The target is a protein from the Pasteurellaceae annotated as a glutamine ABC transporter, and the sequence used here may be just one domain of it. Its binding site is a largely helical surface, rich in nonpolar side chains, with a few basic residues among them.

Target sequence: MNEQTYAMQLMKDCIPIFTVLADENRHLILKLLLDRGAMNVNQITEQLHLSRPAVSHHLKIMLQANAVSVEQIGKERFYRLAMKEEIEKIGKLVELMRQYCPSQSA

The starting design is a helical minibinder of 85 residues: DRILILLRIASLMAKVALTAESDEDFEDALRDARREYEENRDELSDEAREEVEEAFSFGRSFLKAGLGPRYAAAAFNAAIFYAIR

Modelled complex:
Amino acid sequence: MNEQTYAMQLMKDCIPIFTVLADENRHLILKLLLDRGAMNVNQITEQLHLSRPAVSHHLKIMLQANAVSVEQIGKERFYRLAMKEEIEKIGKLVELMRQYCPSQSA
Amino acid sequence: DRILILLRIASLMAKVALTAESDEDFEDALRDARREYEENRDELSDEAREEVEEAFSFGRSFLKAGLGPRYAAAAFNAAIFYAIR
Repeated sequence: MNEQTYAMQLMKDCIPIFTVLADENRHLILKLLLDRGAMNVNQITEQLHLSRPAVSHHLKIMLQANAVSVEQIGKERFYRLAMKEEIEKIGKLVELMRQYCPSQSA
Repeated sequence: DRILILLRIASLMAKVALTAESDEDFEDALRDARREYEENRDELSDEAREEVEEAFSFGRSFLKAGLGPRYAAAAFNAAIFYAIR
């Protein structure tokens, strides 16, 4: 297998998650979910200076990019981080880049 | 906050990964990312600093290899996102 072609394919697969990183409000949502685990829209809205519709809009974008998943628990929908496959792809990509690109190691 | 600092650094390069048309677009964003990093590095651990420097190295290496500014920016961001883990 051509490792260079595989690395380029992994990079293309990671581009949607980079799109999630392009907005600072989504950074704040990501940070909340990292720190606190699953949260519903009201809980997220209480922690930010955004309207509830704006938070819901950002969560939709994150859901479409597979950065979060949503689960119905009782009458509420809870969002959690869901980037396991993306994190695994990024780890493989970094490992490959370390082989082909000399890095400044400690 | 470490995670927010790293996310902000990645966001400076994210648009280049999507839209860049020239090596100059990459170089401009890389300078902005370096400035953001240098302004905030005191809040990062030694390990995080090493991983950010690795991101700069990957971006430069990809550009020098002729892979283009979008792939150079993507390589940079992959390493930054890995540092967030």

All structures and binding effects described here are computed, and none has been measured. Each mutant is compared with the template, meaning the best design up to that point. Mutations are always in the binder, and residues of the target are labelled as such.

We begin in helix 4 with A74S, at an alanine that rests against target M11. The mutant performs on a par with the template in silico and is not kept. Serine still meets target M11 and also reaches target F18, while binder F81 picks up target I17. A small polar group appears to be tolerated here.

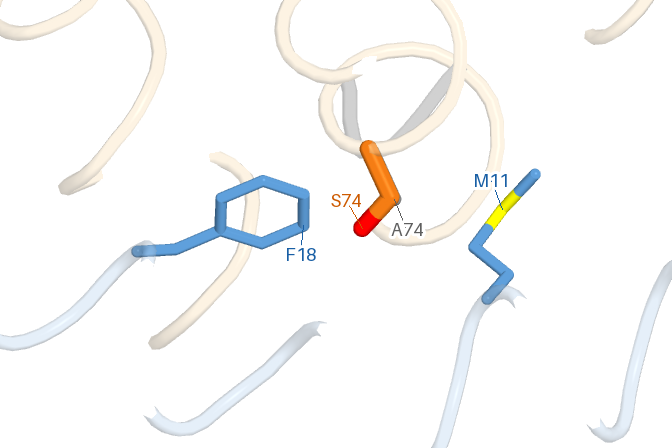
A74S beside target M11 and F18, with the old side chain in gray, the new one in orange and target residues in blue. Each close-up shows one of several predicted models, with close polar atoms joined by dashes; the text counts only contacts that most of the models share.

E50Q and E54F come together in helix 3. E50 has no lasting contact with the target, whereas E54 lies along target R98 and forms a salt bridge with it. In silico, this pair underperforms by a wide margin, and the model cannot place the binder reliably. Trading a charge partner of arginine for a bulky ring is a plausible cause, though the two mutations cannot be separated.

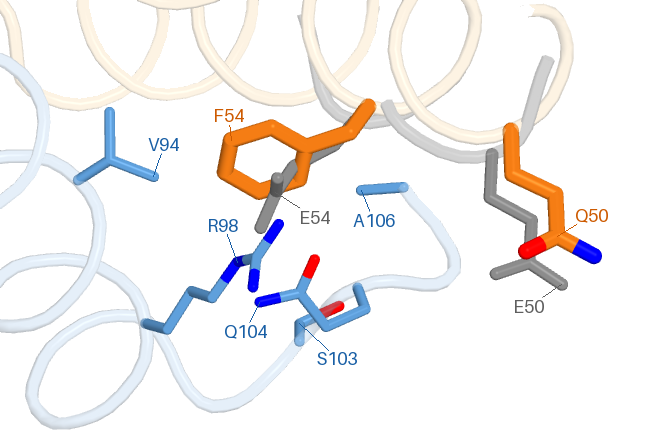
E54F and E50Q, shown with target V94, R98, S103, Q104 and A106.

A78L enlarges a helix 4 alanine that sits against target L93. The mutant underperforms severely in silico, with no trustworthy binding arrangement. Leucine suits the nonpolar surroundings chemically, so size is the likely problem. An alanine that already touches the target may have no room to grow.

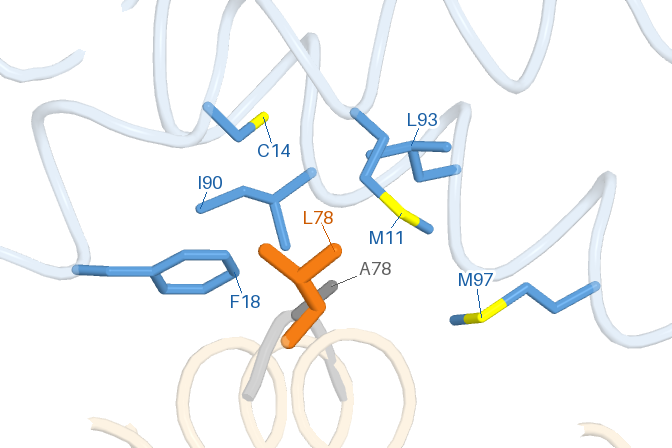
A78L among target M11, C14, F18, I90, L93 and M97.

Near the binder's N-terminus, D1 forms a salt bridge with target K31, and L7 in helix 1 contacts target L21 and H27. Combining D1S with L7M gives a mutant that underperforms in silico. S1 only grazes target K31, and M7 keeps target H27 while exchanging L21 for L30. Since methionine retains nonpolar contacts, the missing salt bridge is the likelier cost.

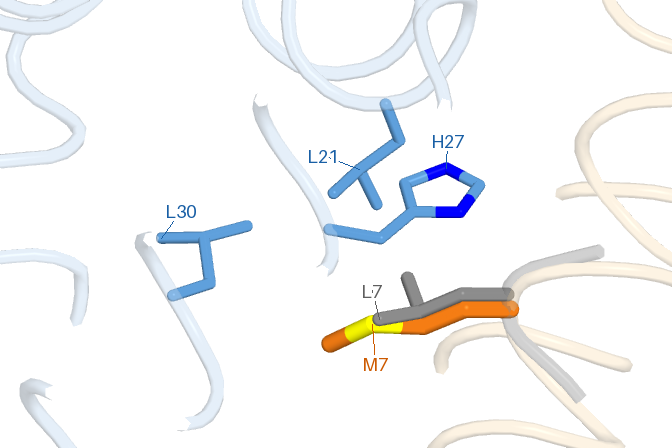
L7M with target L21, H27 and L30.

A75I and F81A both alter helix 4. A75 just brushes target M11 and M97, while the ring of F81 lies against target L21, M83 and I90. Here the mutant underperforms heavily in silico, and its position on the target becomes uncertain. Removing the ring probably empties a hydrophobic pocket, and the branched isoleucine may crowd its neighbours. Either could be responsible.

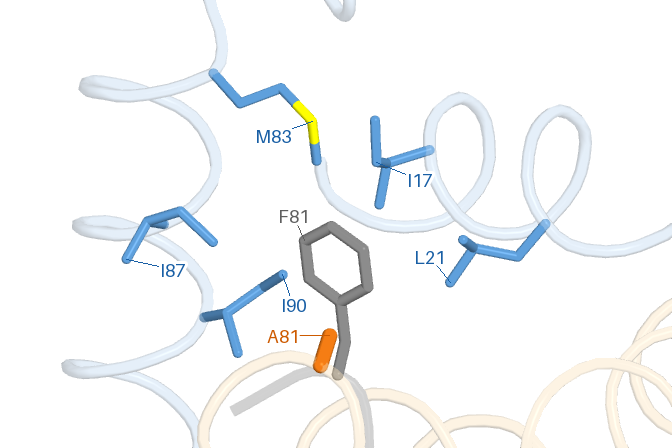
F81A with target I17, L21, M83, I87 and I90.

Next, E50Q is paired with N77V. E50 stays clear of the target, and N77 in helix 4 leans on target F18. The result underperforms the template in silico. Q50 still makes no stable contact, and V77 still meets target F18. Binder A75 moves against target M97, while S61 loses target C101. These shifts explain little, although valine lacks asparagine's hydrogen-bonding amide and is less at home in a helix.

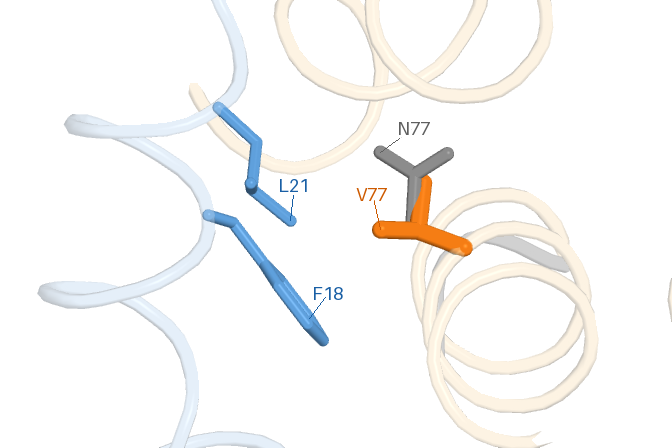
N77V next to target F18 and L21.

A17L in helix 1 and K64S in helix 3 change two residues that have no persistent target contact. This mutant outperforms the template in silico and replaces it, so both mutations carry forward. L17 now reaches target F18 and T19, and binder A74 adds target I15, while S64 remains out of contact. The leucine probably helps by covering more nonpolar surface, but it is not tested alone.

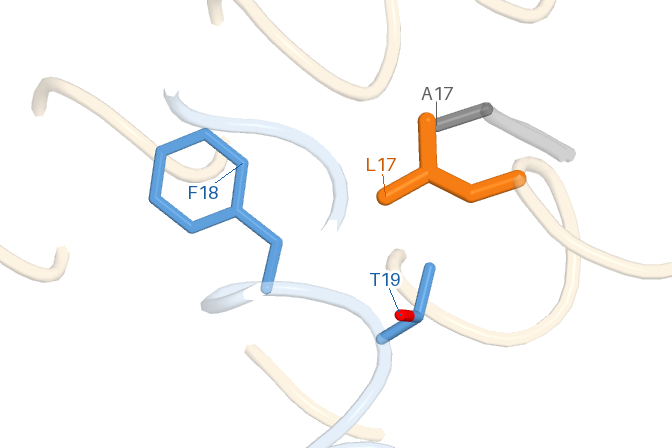
A17L with target F18 and T19.

R8K changes a helix 1 arginine that skims target H27, and it comes with F62L, at a helix 3 ring touching target M11, M97 and C101. In silico the mutant ties with the template, which stays. K8 forms a salt bridge with target E24. L62 keeps both target methionines but loses C101, and binder F58 gains target V94. Leucine may be an adequate substitute, or gains and losses may cancel.

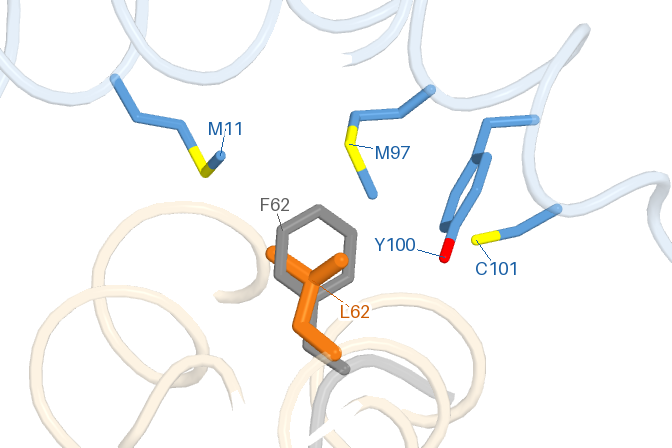
F62L with target M11, M97, Y100 and C101.

K15R and A79K follow. K15 in helix 1 makes no regular contact with the target, and A79 in helix 4 lightly touches target V94. The mutant underperforms drastically in silico, leaving no dependable model of the complex. Lysine to arginine is conservative, so suspicion falls on K79, which would bring a positive charge close to nonpolar V94 and positive R98 on the target.

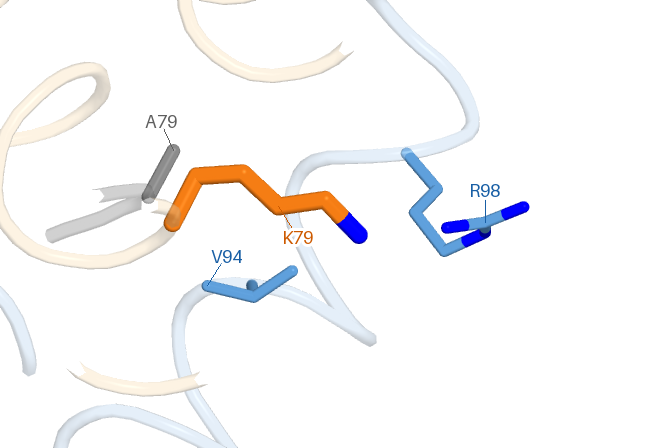
A79K near target V94 and R98.

L7M is now combined with A74R. In this template L7 contacts target H27, and A74 contacts target M11, I15 and F18. The two designs come out roughly level in silico, and neither mutation is kept. M7 adds target L30, while R74 only grazes the alanine's former partners. Binder F81 gains target I17 and Y82 gains target I90, but binder L17 and L18 both lose target T19. Arginine's flexible chain can presumably bend away from the interface.

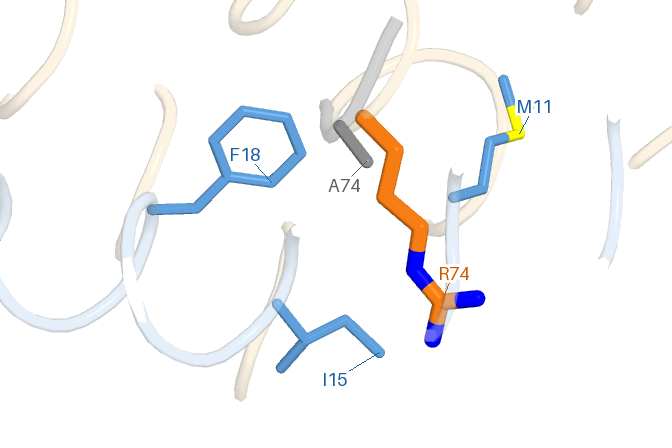
A74R with target M11, I15 and F18.

Consider E54F together with N77F, which replace the salt-bridge partner of target R98 and the asparagine against target F18. The mutant greatly underperforms in silico, and no convincing complex emerges. Both mutants containing F54 behave this way, which suggests that a ring fits badly there. However, each has a second mutation, and F77 could itself collide with target F18.

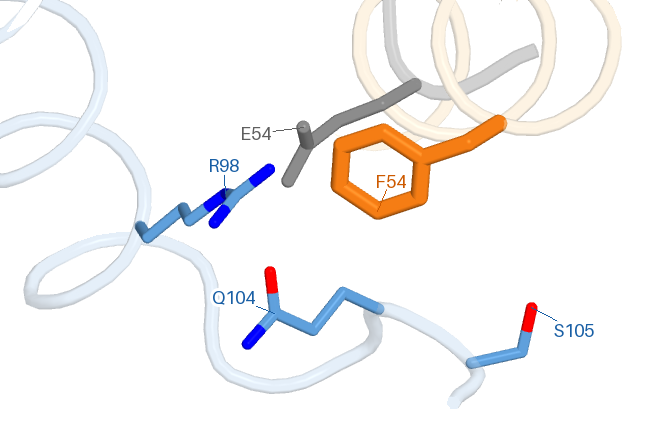
E54F with target R98, Q104 and S105.

A75E acts alone on the alanine that brushes target M11 and M97. In silico it underperforms the template by a long way, and the binder's placement is again unreliable. A carboxylate between methionines would probably lose its water without finding a charge partner. Size may matter too, since the mutant containing I75 fares similarly.

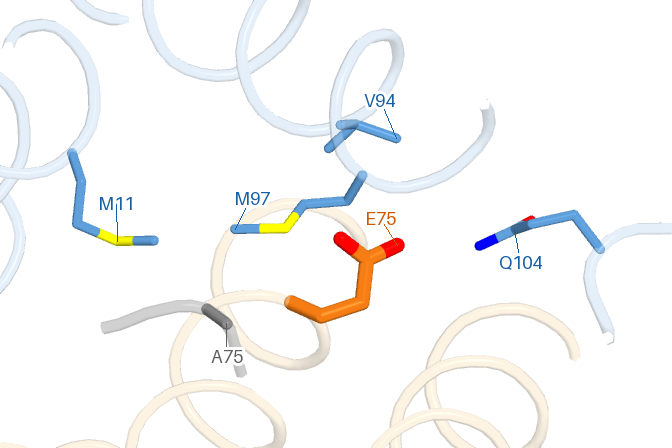
A75E with target M11, V94, M97 and Q104.

Another mutant joins L7M, at the leucine touching target H27, with A79F, at the alanine skimming target V94. It outperforms in silico and becomes the template, with both mutations retained. M7 contacts target L21 and H27, and F79 spreads across target V94, M97 and R98. Binder S11 gains a hydrogen bond to the backbone of target L21, and F81 gains target I17. Binder E54 lies less closely against target R98 but keeps its salt bridge, and A74 loses target I15.

The earlier mutants containing L7M show no gain, so F79 is the likelier contributor. An aromatic ring can cover valine, methionine and the flat face of arginine. This also suggests that the difficulty with K79, if it is the culprit, is charge more than bulk.

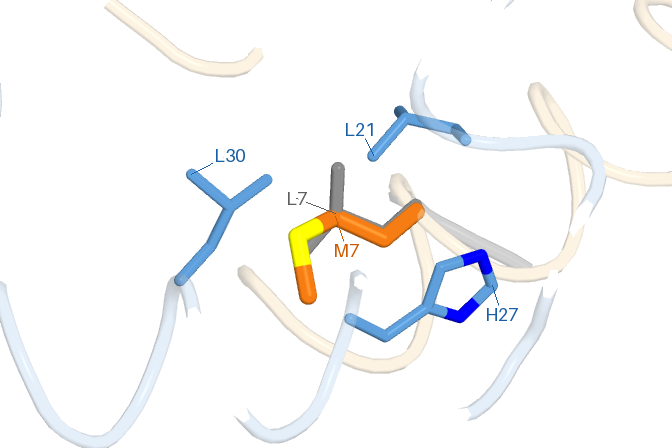
L7M alongside target L21, H27 and L30.

I84M changes a residue near the end of helix 4 that has no consistent target contact. The mutant outperforms the template in silico, and M84 is carried forward. The methionine itself only grazes target L21. Elsewhere, binder A14 meets target T19, K15 meets target A22, and N77 forms a hydrogen bond to the backbone of target F18. The benefit may be indirect, with an unbranched side chain letting the helices settle more closely.

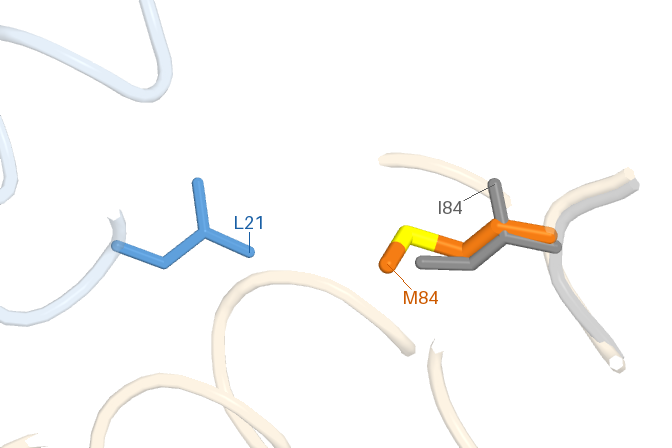
I84M near target L21.

E54K reverses the charge of the glutamate paired with target R98. On its own, this mutation underperforms in silico. K54 puts a positive charge near the arginine, which now pairs with binder E51. The contacts just gained by binder A14, K15 and N77 disappear. Repulsion is the likely cause, perhaps softened by E51. The complex survives here, so the much larger losses of the F54 mutants probably involve more than a missing salt bridge.

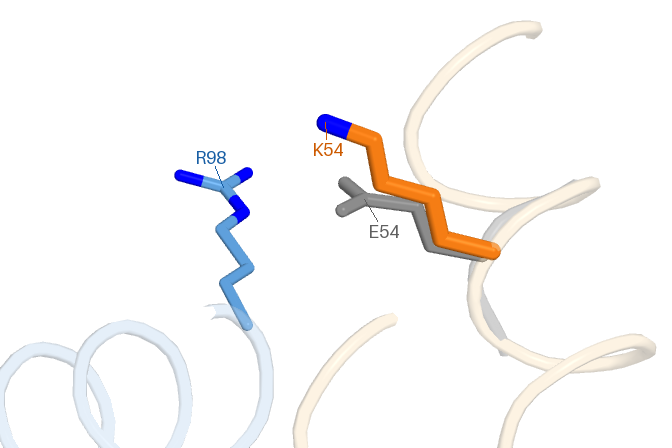
E54K beside target R98.

The binder's T19 in helix 1 has no settled target contact, and A74 now touches target M11 and F18. With T19N and A74S, performance in silico is essentially unchanged, and the template stays. N19 remains out of contact, and S74 keeps the alanine's partners. Binder S61 gains target S103, while L17 loses target I15. Both mutations seem too mild to disturb the fit.

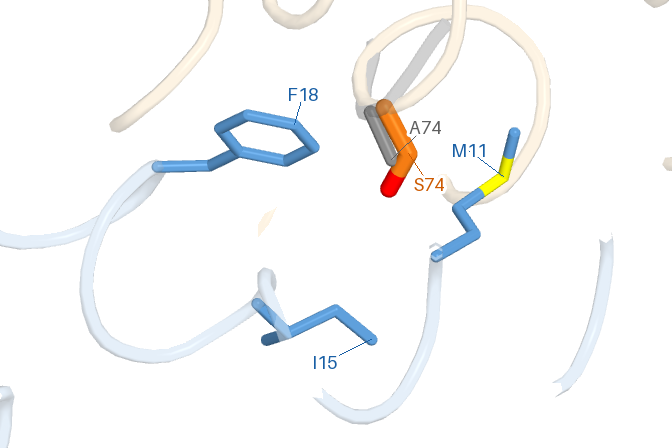
A74S, from the mutant that also carries T19N, with target M11, I15 and F18.

A74S is also tried alone on this template, again at the alanine against target M11 and F18. It neither outperforms nor underperforms in silico, and is set aside. Serine preserves those contacts, although binder L17 loses target I15 and N77 loses its hydrogen bond to the backbone of target F18. Evidently neither of those interactions is decisive in the predictions.

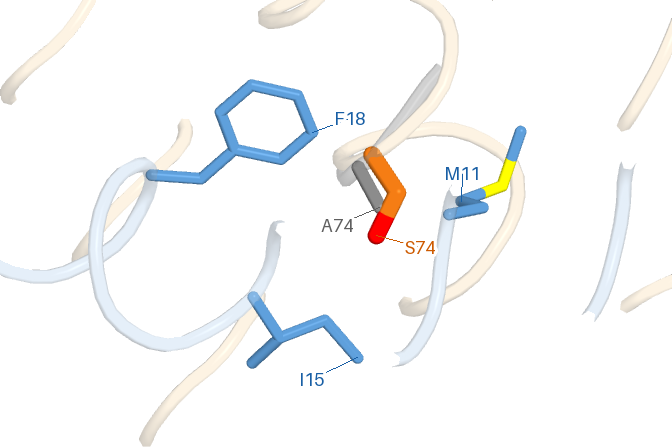
A74S alone, with target M11, I15 and F18.

R8K, at the arginine grazing target H27, is paired with F62E, at the ring against target M11, M97 and C101. This mutant underperforms sharply in silico. K8 still only skims target H27, and E62 holds no stable contact at all. Binder D1 loses its salt bridge, L17 loses target I15, and S11 trades its backbone hydrogen bond for simple contact with target L21. Binder L18 gains target A22. Because R8K with F62L makes little difference, the likely cause is the charge introduced into a patch of sulfur-containing, nonpolar side chains.

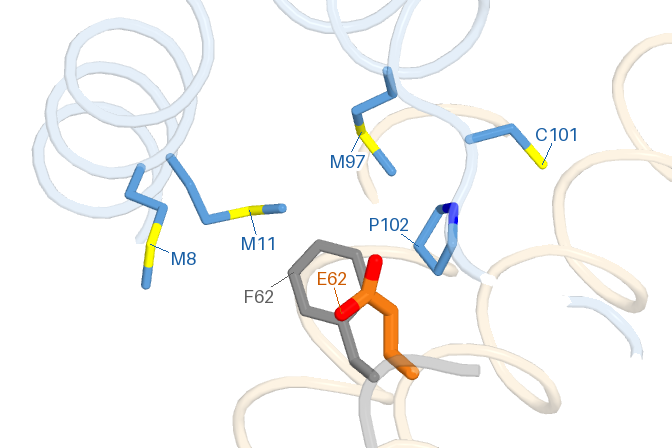
F62E with target M8, M11, M97, C101 and P102.

The best design overall carries L7M, A17L, K64S, A79F and I84M. It far outperforms the starting design in silico, and its interface is predicted with confidence.

Final sequence: DRILILMRIASLMAKVLLTAESDEDFEDALRDARREYEENRDELSDEAREEVEEAFSFGRSFLSAGLGPRYAAAAFNAFIFYAMR

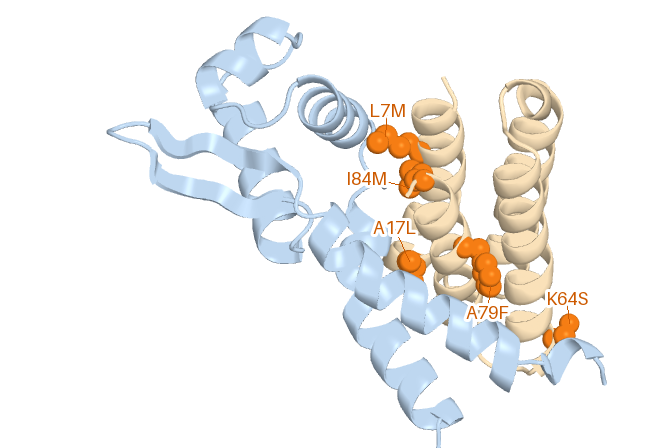
The final complex, with the target in pale blue, the binder in pale orange and side chains that differ from the start as orange spheres.

What does this target want from a binder? The predictions favor broad hydrophobic coverage. In helix 4, F81 lies against target I17, F18, L21, M83 and I90, and F79 covers target V94, M97 and R98. In helix 3, F58 and F62 meet target M97 and C101, with leucine apparently acceptable at 62. Helix 1 extends the surface through L17 against target I15, F18 and T19, and through methionine or leucine at 7 near target H27. Binder Y71 and Y82 also contact the target, although neither is varied, and methionine is preferred to isoleucine at 84.

Between the large side chains, the predictions favor alanine at 75 and 78 and asparagine at 77, while 74 accepts serine or even arginine. They also favor acidic partners for the target's basic residues: E54 for target R98 and, less certainly, D1 for target K31. The changes to avoid are charge at 62, 75 and probably 79, added bulk at 78, lysine or probably a ring at 54, and probably the loss of the ring at 81.